# Shaping an antibody Fv against a Rhodobacterales TonB family protein

The site on this TonB family protein from Rhodobacterales posed a mixed chemical problem. Its strands and neighbouring helix combined small hydrophobic patches with arginines, serines and amides, so a binder had to cover nonpolar surface while accommodating charges and hydrogen-bonding groups. All structures and binding outcomes here were computed, and none was measured experimentally.

Target sequence: MARISSVGRPSVNARGTAVVRFTINARGGLSSAGIVRSSGSRQLDNAAVQVIHNAIPFLRPPAGARRTFSINIQGR

Starting Fv: VH: DVQLKQSGPGLVQPSQSLSITCTVSGFSLTDHSVHWVRQSPGKGLEWLGVIWLEGDTRYNAAFISRLTISKDNSKSQVFFKMNSLQANDTGIYYCGREGFFPALSYWGQGTSVTVSS VL: DIQMTQTTSSLSASLGDRVTISCRASQDIDKNVNWYQQKPDGTVKLLIYYANRLYSGVPSRFSGSGSGTDYSLTISNLEQEDIATYFCQQYYSSALTFGGGTKLEIK

Folding the sequences together gives this model.
Amino acid sequence: MARISSVGRPSVNARGTAVVRFTINARGGLSSAGIVRSSGSRQLDNAAVQVIHNAIPFLRPPAGARRTFSINIQGR
Amino acid sequence: DVQLKQSGPGLVQPSQSLSITCTVSGFSLTDHSVHWVRQSPGKGLEWLGVIWLEGDTRYNAAFISRLTISKDNSKSQVFFKMNSLQANDTGIYYCGREGFFPALSYWGQGTSVTVSS
Amino acid sequence: DIQMTQTTSSLSASLGDRVTISCRASQDIDKNVNWYQQKPDGTVKLLIYYANRLYSGVPSRFSGSGSGTDYSLTISNLEQEDIATYFCQQYYSSALTFGGGTKLEIK
Repeated sequence: MARISSVGRPSVNARGTAVVRFTINARGGLSSAGIVRSSGSRQLDNAAVQVIHNAIPFLRPPAGARRTFSINIQGR
Repeated sequence: DVQLKQSGPGLVQPSQSLSITCTVSGFSLTDHSVHWVRQSPGKGLEWLGVIWLEGDTRYNAAFISRLTISKDNSKSQVFFKMNSLQANDTGIYYCGREGFFPALSYWGQGTSVTVSS
Repeated sequence: DIQMTQTTSSLSASLGDRVTISCRASQDIDKNVNWYQQKPDGTVKLLIYYANRLYSGVPSRFSGSGSGTDYSLTISNLEQEDIATYFCQQYYSSALTFGGGTKLEIK
């Protein structure tokens, strides 16, 4: 989870919170990312997924470790 | 291999309901949202709605009063139901998987729907 | 809703030609546009996303360009398999919308 705390807030003209689920592969890349709960704004939802993409690479997970996470991405 | 397989073609009487099952493989419905799009002779491609990872939905406002999208993640199935069909609902109905980017990277084969007289 | 307009509904070209298909949005959509190919049998494939990024497995003779309200898809070195209808689609707003399509035929 080391790089997740460095994920910046998206610069979009929308308030709200998107919940994003993502899965990290063994190499610290991204296997999937998707919306669990929409913010109500397509622009914020799109930016929230992009913020996860921009955090690549993640720390490589140890064998057997948790690889799927959810994070709240808040608009401005 | 990513696949979306839709239930077969339908003949629907006016005012009846349309039901389509989209069965997916090669990915999990807990990881990707699924959209529905139809194509009609008069209006081309129209977005109908989306179901997100844990079941939340959004619908095109023109269809919200008669459309329900639901799913069963454990069965890898997405369900489309539209009520009160009329002749102008005739067309091809597609399910599609959203990828990393907001685009439908994989589409089902389509379900041809005819609303007879 | 954001209207997507493809003013050319059909287009005829020869093998080896370069063709350009245009799409205009009713407002600035900040490159939030995808391009799809629909084959005559109804099969639909993603070609281009985010205005100009080539989707994996798509031949490099396909390219996209544009910004603001004006976008285009270019097919260089036209091949027989490119007979299809091409759609732009915006995802800037929650109400996703498609262009009317441009049918491409080979002379």

Residues are numbered sequentially along each chain, without an antibody numbering scheme. H: and L: mark the binder's heavy and light chains, and unprefixed residues belong to the target. Each candidate was made from, and compared with, the best design so far, called the parent.

## H:leucine 53 to valine, L:tyrosine 91 to aspartate, L:tyrosine 92 to threonine

Once these mutations were introduced, the predicted interaction weakened greatly. In the parent, H:Leu53 of CDR-H2 lay against Arg21, Gly34, Ile35 and Val36 and formed a backbone hydrogen bond with Ile35. In CDR-L3, the L:Tyr91 backbone bonded to Asn46, and L:Tyr92 to Gln43. The candidate had no reliable pose, and no single mutation could be blamed.

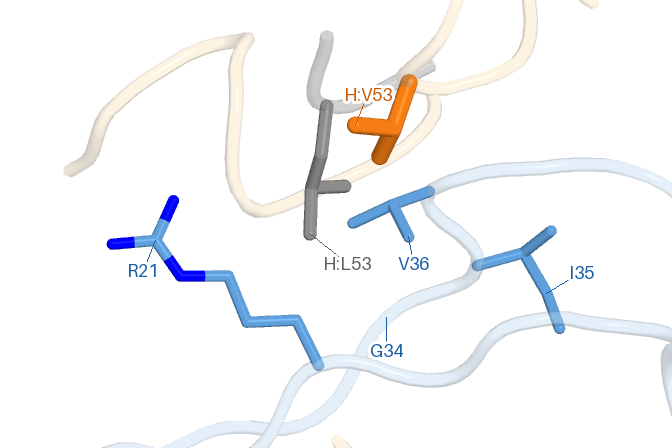
H:leucine 53 to valine near Arg21, Gly34, Ile35 and Val36, with the old side chain gray, the new one orange and target residues blue. Throughout, dashed lines are the polar contacts of just the one model drawn; the text goes by what most predictions agree on, which may be fewer bonds.

## H:leucine 53 to methionine, H:glutamate 54 to aspartate, L:tyrosine 91 to lysine

This binder was expected to bind far less avidly than the parent, and could not be placed with confidence. Besides altering the strand contact at H:53 and adding a charge near the helix, it shortened H:Glu54, which had formed a salt bridge with Arg21 and rested on Val36. The effects could not be separated.

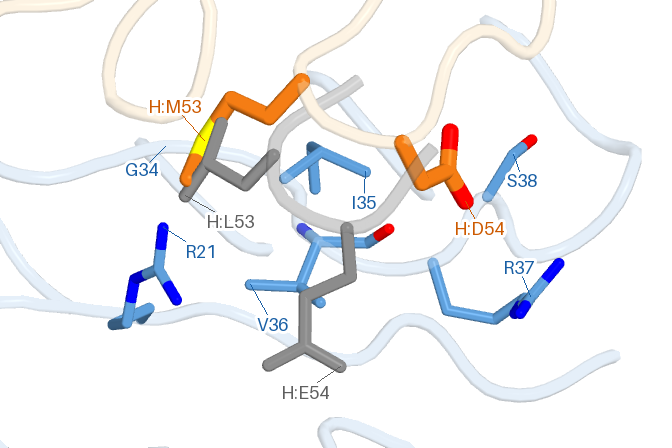
H:leucine 53 to methionine and H:glutamate 54 to aspartate near Arg21, Ile35 and Val36.

## H:glutamate 54 to lysine

For this charge reversal, the predicted call was far worse. No dependable pose emerged. Lysine could not replace the salt bridge and would probably have been repelled by Arg21.

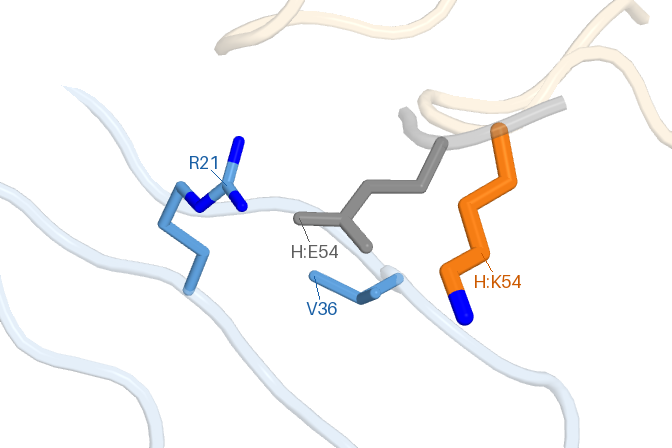
H:glutamate 54 to lysine near Arg21 and Val36.

## H:tryptophan 52 to glutamate

Following this CDR-H2 mutation, computed binding was sharply reduced. The indole had covered Ile35 and Ser38, whereas the candidate's placement was uncertain. A smaller, charged side chain was presumably a poor cover for isoleucine.

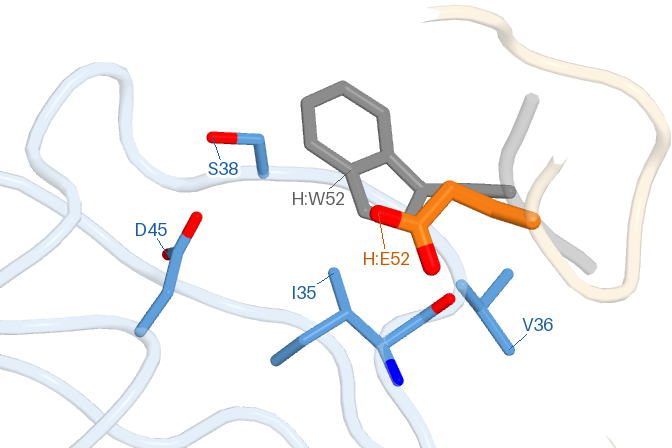
H:tryptophan 52 to glutamate near Ile35, Val36, Ser38 and Asp45.

## H:glutamate 54 to aspartate

Once aspartate was introduced alone, the modelled interaction weakened greatly, leaving no convincing pose. The charge was preserved but the chain was a methylene shorter, suggesting that the contacts with Arg21 and Val36 needed glutamate's reach too.

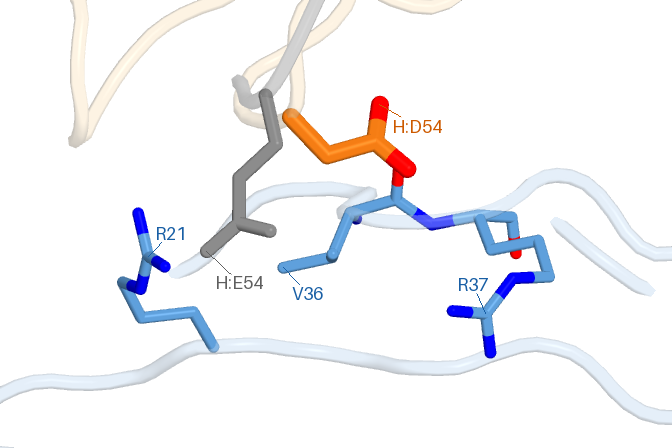
H:glutamate 54 to aspartate, overlaid on the parent's pose, near Arg21, Val36 and Arg37.

## H:proline 102 to serine

The binder with serine in CDR-H3 was expected to bind far more avidly, and became the parent. Proline had pressed against Asn46, while serine only grazed it and Arg42. Elsewhere, L:Ser93 and L:Ser94 gained backbone hydrogen bonds to Arg42, H:Phe100 moved from Ser31 to Ala33, and H:Asp31 left Ser32. The benefit therefore seemed indirect, perhaps from the loops settling differently in this sequence background.

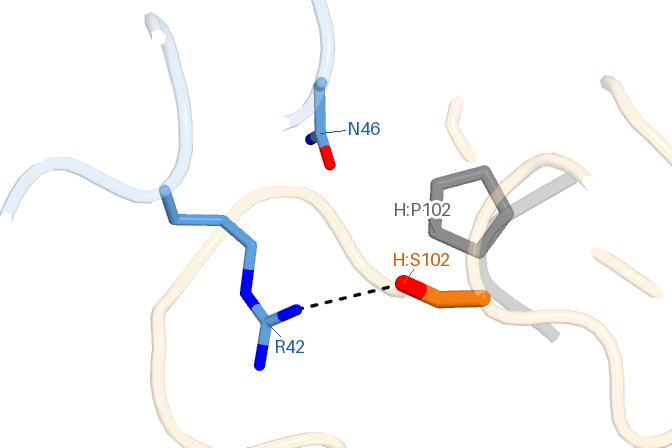
H:proline 102 to serine near Arg42 and Asn46.

## L:tyrosine 91 to methionine

The predicted call on methionine was worse. It kept the backbone bond to Asn46 but packed against Arg42 instead of Asn46. The bonds from L:Ser93 and L:Ser94 to Arg42 disappeared, as did H:Phe101's contact with Gln50. New contacts, including a salt bridge from H:Glu98 to Arg42, apparently did not compensate. The rigid ring may have supported the surrounding loops better.

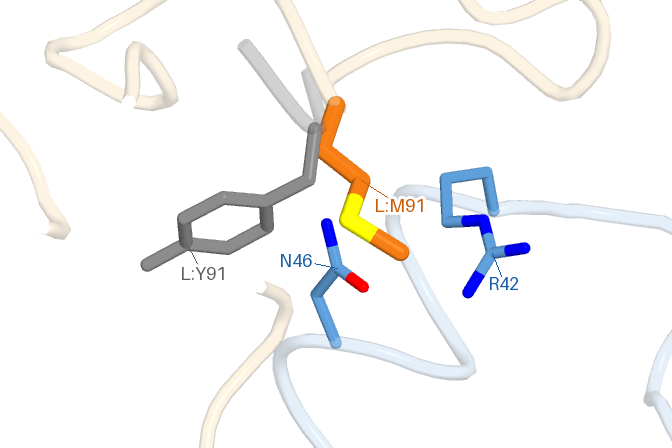
L:tyrosine 91 to methionine near Arg42 and Asn46.

## H:threonine 30 to glutamate

Following this CDR-H1 mutation, predicted binding was essentially unaltered, and the parent was retained. Both residues bonded to Arg21 through the backbone, which probably made the side chain unimportant. The added carboxylate formed no salt bridge.

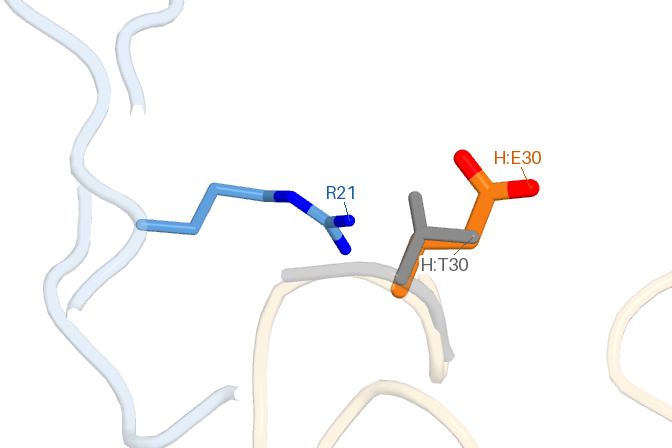
H:threonine 30 to glutamate near Arg21.

## H:histidine 32 to tyrosine

Once tyrosine was introduced in CDR-H1, the computed interaction strengthened, and the mutation was carried forward. Histidine had hardly reached Ser32, but the larger ring lay against both Ser31 and Ser32. H:Asp31 gained a backbone bond to Ser32, H:Gly99 bonded backbone to backbone with Ala33, and H:Phe100 regained Ser31. Tyrosine plausibly seated the heavy chain more snugly on this strand.

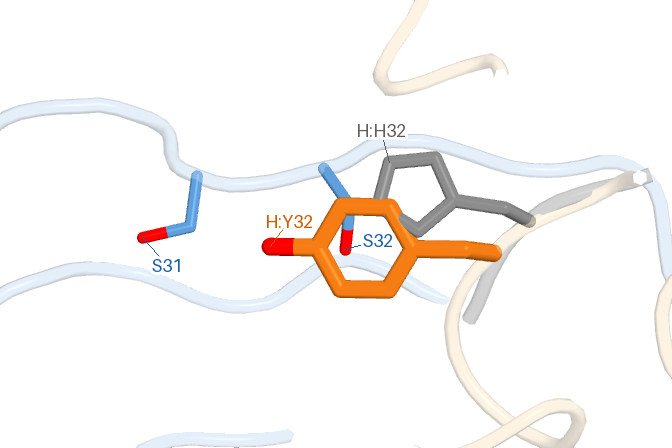
H:histidine 32 to tyrosine near Ser31 and Ser32.

## L:tyrosine 91 to phenylalanine, L:tyrosine 92 to phenylalanine, L:serine 94 to leucine

This binder was expected to bind far less avidly than the parent, and had no trustworthy pose. The original CDR-L3 residues had, respectively, bonded to Asn46 through the backbone, bonded to Gln43 and brushed Arg42. Stripping their hydroxyls may have left the loop too nonpolar for the helix, though no individual effect was isolated.

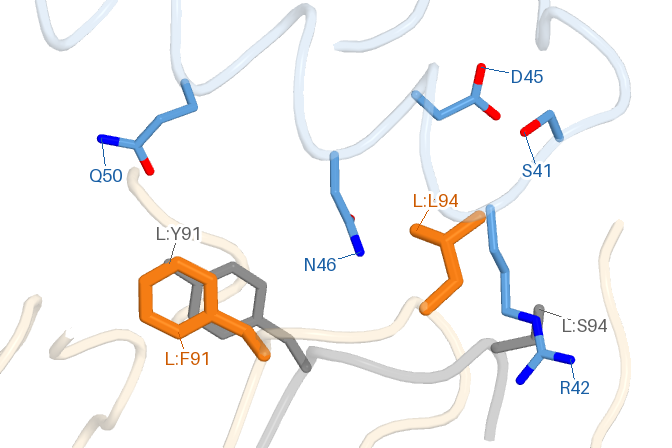
L:serine 94 to leucine and L:tyrosine 91 to phenylalanine near Ser41, Arg42, Asp45, Asn46 and Gln50.

## L:tyrosine 49 to leucine

For this framework mutation, the predicted call was far worse. Tyrosine had packed against His53, while leucine made no lasting target contact. The strand contacts of H:Asp31 and H:Gly99 were lost, along with H:Tyr32's hold on Ser31, although H:Arg58 bonded to Ser38 and H:Ser102 to Asn46. The ring on His53 may thus have steadied the whole Fv.

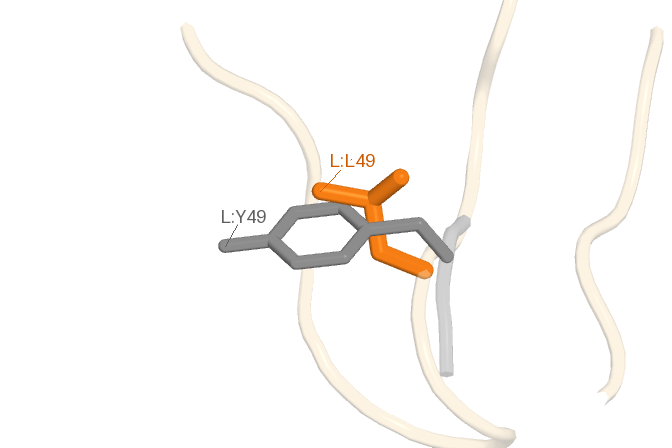
L:tyrosine 49 to leucine, with the parent overlaid on the candidate's pose and no target residues drawn.

## H:serine 102 to asparagine

Following this mutation, modelled binding was reduced. Serine had merely skimmed Arg42, whereas asparagine hydrogen-bonded to both Arg42 and Asn46. H:Tyr32 lost Ser31, but the contacts did not fully explain the decline. Extra hydrogen bonds were no guarantee of a better prediction.

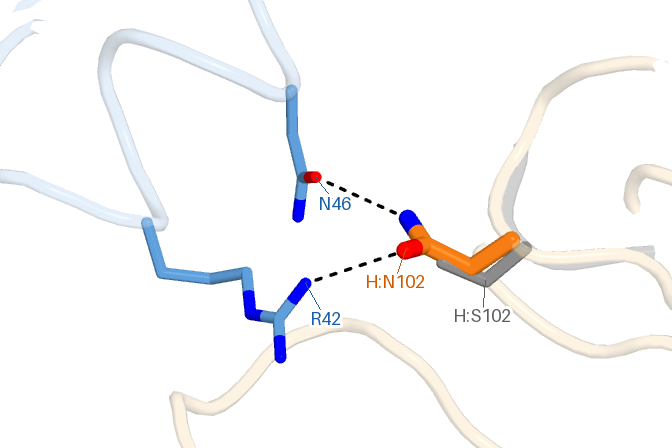
H:serine 102 to asparagine near Arg42 and Asn46.

## H:tryptophan 52 to lysine

Once lysine replaced the indole, the predicted interaction weakened greatly and the pose became uncertain. Both charges had now fared badly here, pointing to the lost aromatic surface over Ile35 and Ser38 as the likely cause.

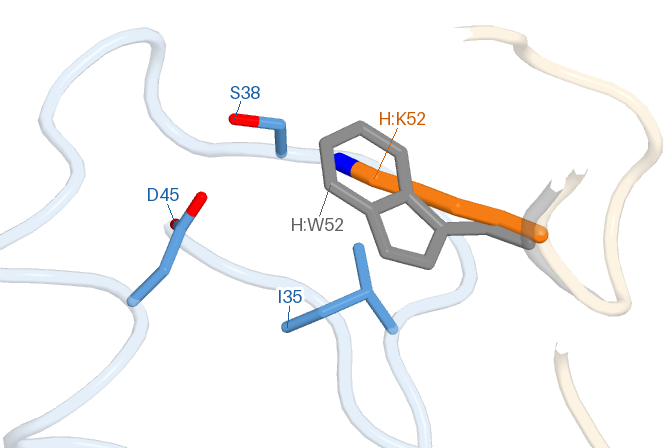
H:tryptophan 52 to lysine, overlaid on the parent's pose, near Ile35, Ser38 and Asp45.

## H:aspartate 31 to glutamine, H:serine 33 to asparagine, H:glutamate 54 to aspartate

This binder was expected to bind far less avidly, and no credible pose was found. In CDR-H1, the H:Asp31 backbone had bonded to Ser32, and H:Ser33 had lightly touched Gly34 and Ile35. Aspartate at H:54 had already been damaging alone, so little could be concluded about the other mutations.

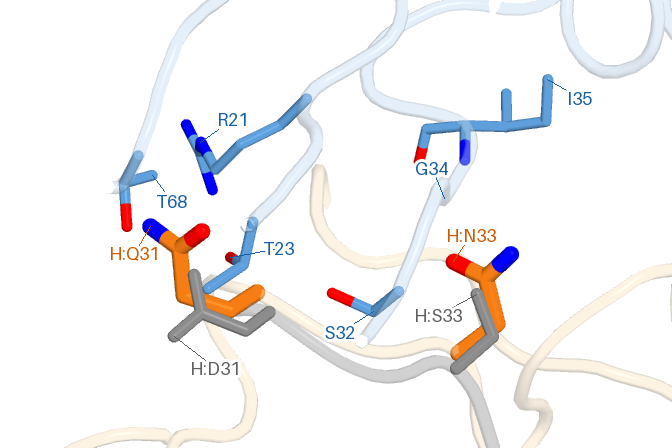
H:aspartate 31 to glutamine and H:serine 33 to asparagine, overlaid on the parent's pose, near Arg21, Ser32, Gly34 and Ile35.

## H:leucine 53 to aspartate

The predicted call on aspartate was far worse, with the binder's position unresolved. Although Arg21 was nearby, leucine had also covered Gly34, Ile35 and Val36, where a carboxylate would probably have been costly to bury.

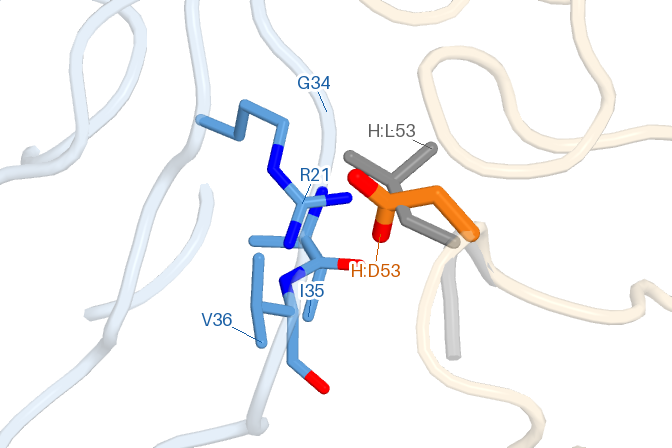
H:leucine 53 to aspartate, overlaid on the parent's pose, near Arg21, Gly34, Ile35 and Val36.

## H:serine 102 to proline, L:serine 94 to tyrosine, L:alanine 95 to serine

Following these mutations, predicted binding was enhanced, and all were kept. Where serine had only brushed Arg42, L:Tyr94 packed against Ser41 and Arg42 and hydrogen-bonded to Asp45. The restored H:Pro102 made only glancing contact with Arg42 and Asn46, and L:95 had no persistent contact before or after.

In CDR-H2, H:Asp56 gained a salt bridge to Arg37, H:Arg58 bonded to the Gly40 backbone, and H:Glu54 packed on Arg21. The backbone bonds of H:Asp31 and H:Gly99 and H:Tyr32's contact with Ser31 were lost. The new tyrosine was a plausible contributor, but was never tried alone.

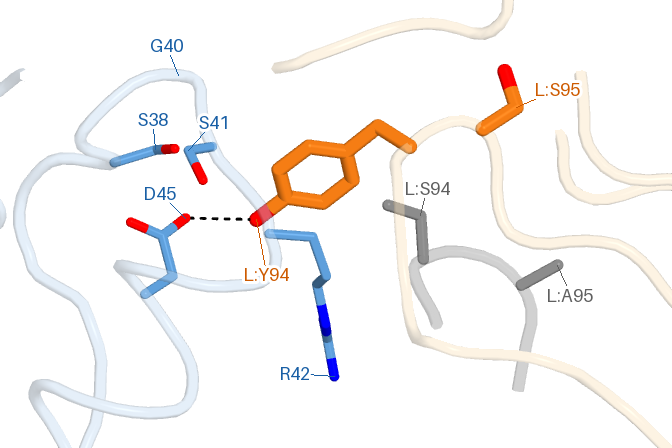
L:serine 94 to tyrosine and L:alanine 95 to serine near Gly40, Ser41, Arg42 and Asp45.

## The resulting design

That candidate was the best overall, with a confidently modelled interface and far better predicted binding than the start. It differed from the start at H:Tyr32, L:Tyr94 and L:Ser95.

Final Fv: VH: DVQLKQSGPGLVQPSQSLSITCTVSGFSLTDYSVHWVRQSPGKGLEWLGVIWLEGDTRYNAAFISRLTISKDNSKSQVFFKMNSLQANDTGIYYCGREGFFPALSYWGQGTSVTVSS VL: DIQMTQTTSSLSASLGDRVTISCRASQDIDKNVNWYQQKPDGTVKLLIYYANRLYSGVPSRFSGSGSGTDYSLTISNLEQEDIATYFCQQYYSYSLTFGGGTKLEIK

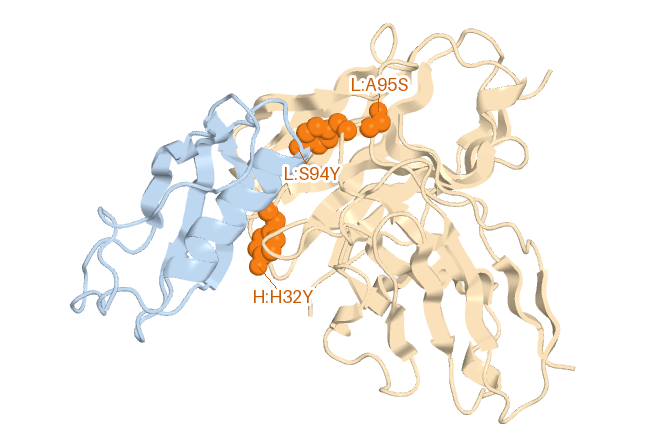
The final complex, with the target pale blue, the binder pale orange and side chains that differ from the start as orange spheres.

## What the target wanted

On the strands, the predictions favored a large aromatic at H:52 over Ile35, hydrophobic leucine at H:53, full-length glutamate at H:54 facing Arg21, and tyrosine at H:32 against Ser32. H:Asp56 and H:Glu98 paired with Arg37 and Arg42, and H:Phe100 packed on Val49 and His53, though these positions were never varied.

Along the helix, the predictions favored tyrosines, which offer both a ring and a hydroxyl. The evidence was direct at L:49 and L:91, and came only from combined mutations at L:92 and L:94. H:30 tolerated glutamate, while H:102 appeared to depend on context, with serine and proline each present in an improved design.

The predictions disfavored charges at H:52, aspartate at H:53, a shortened or reversed charge at H:54, asparagine at H:102, and aliphatic replacements for the rings at L:49 and L:91.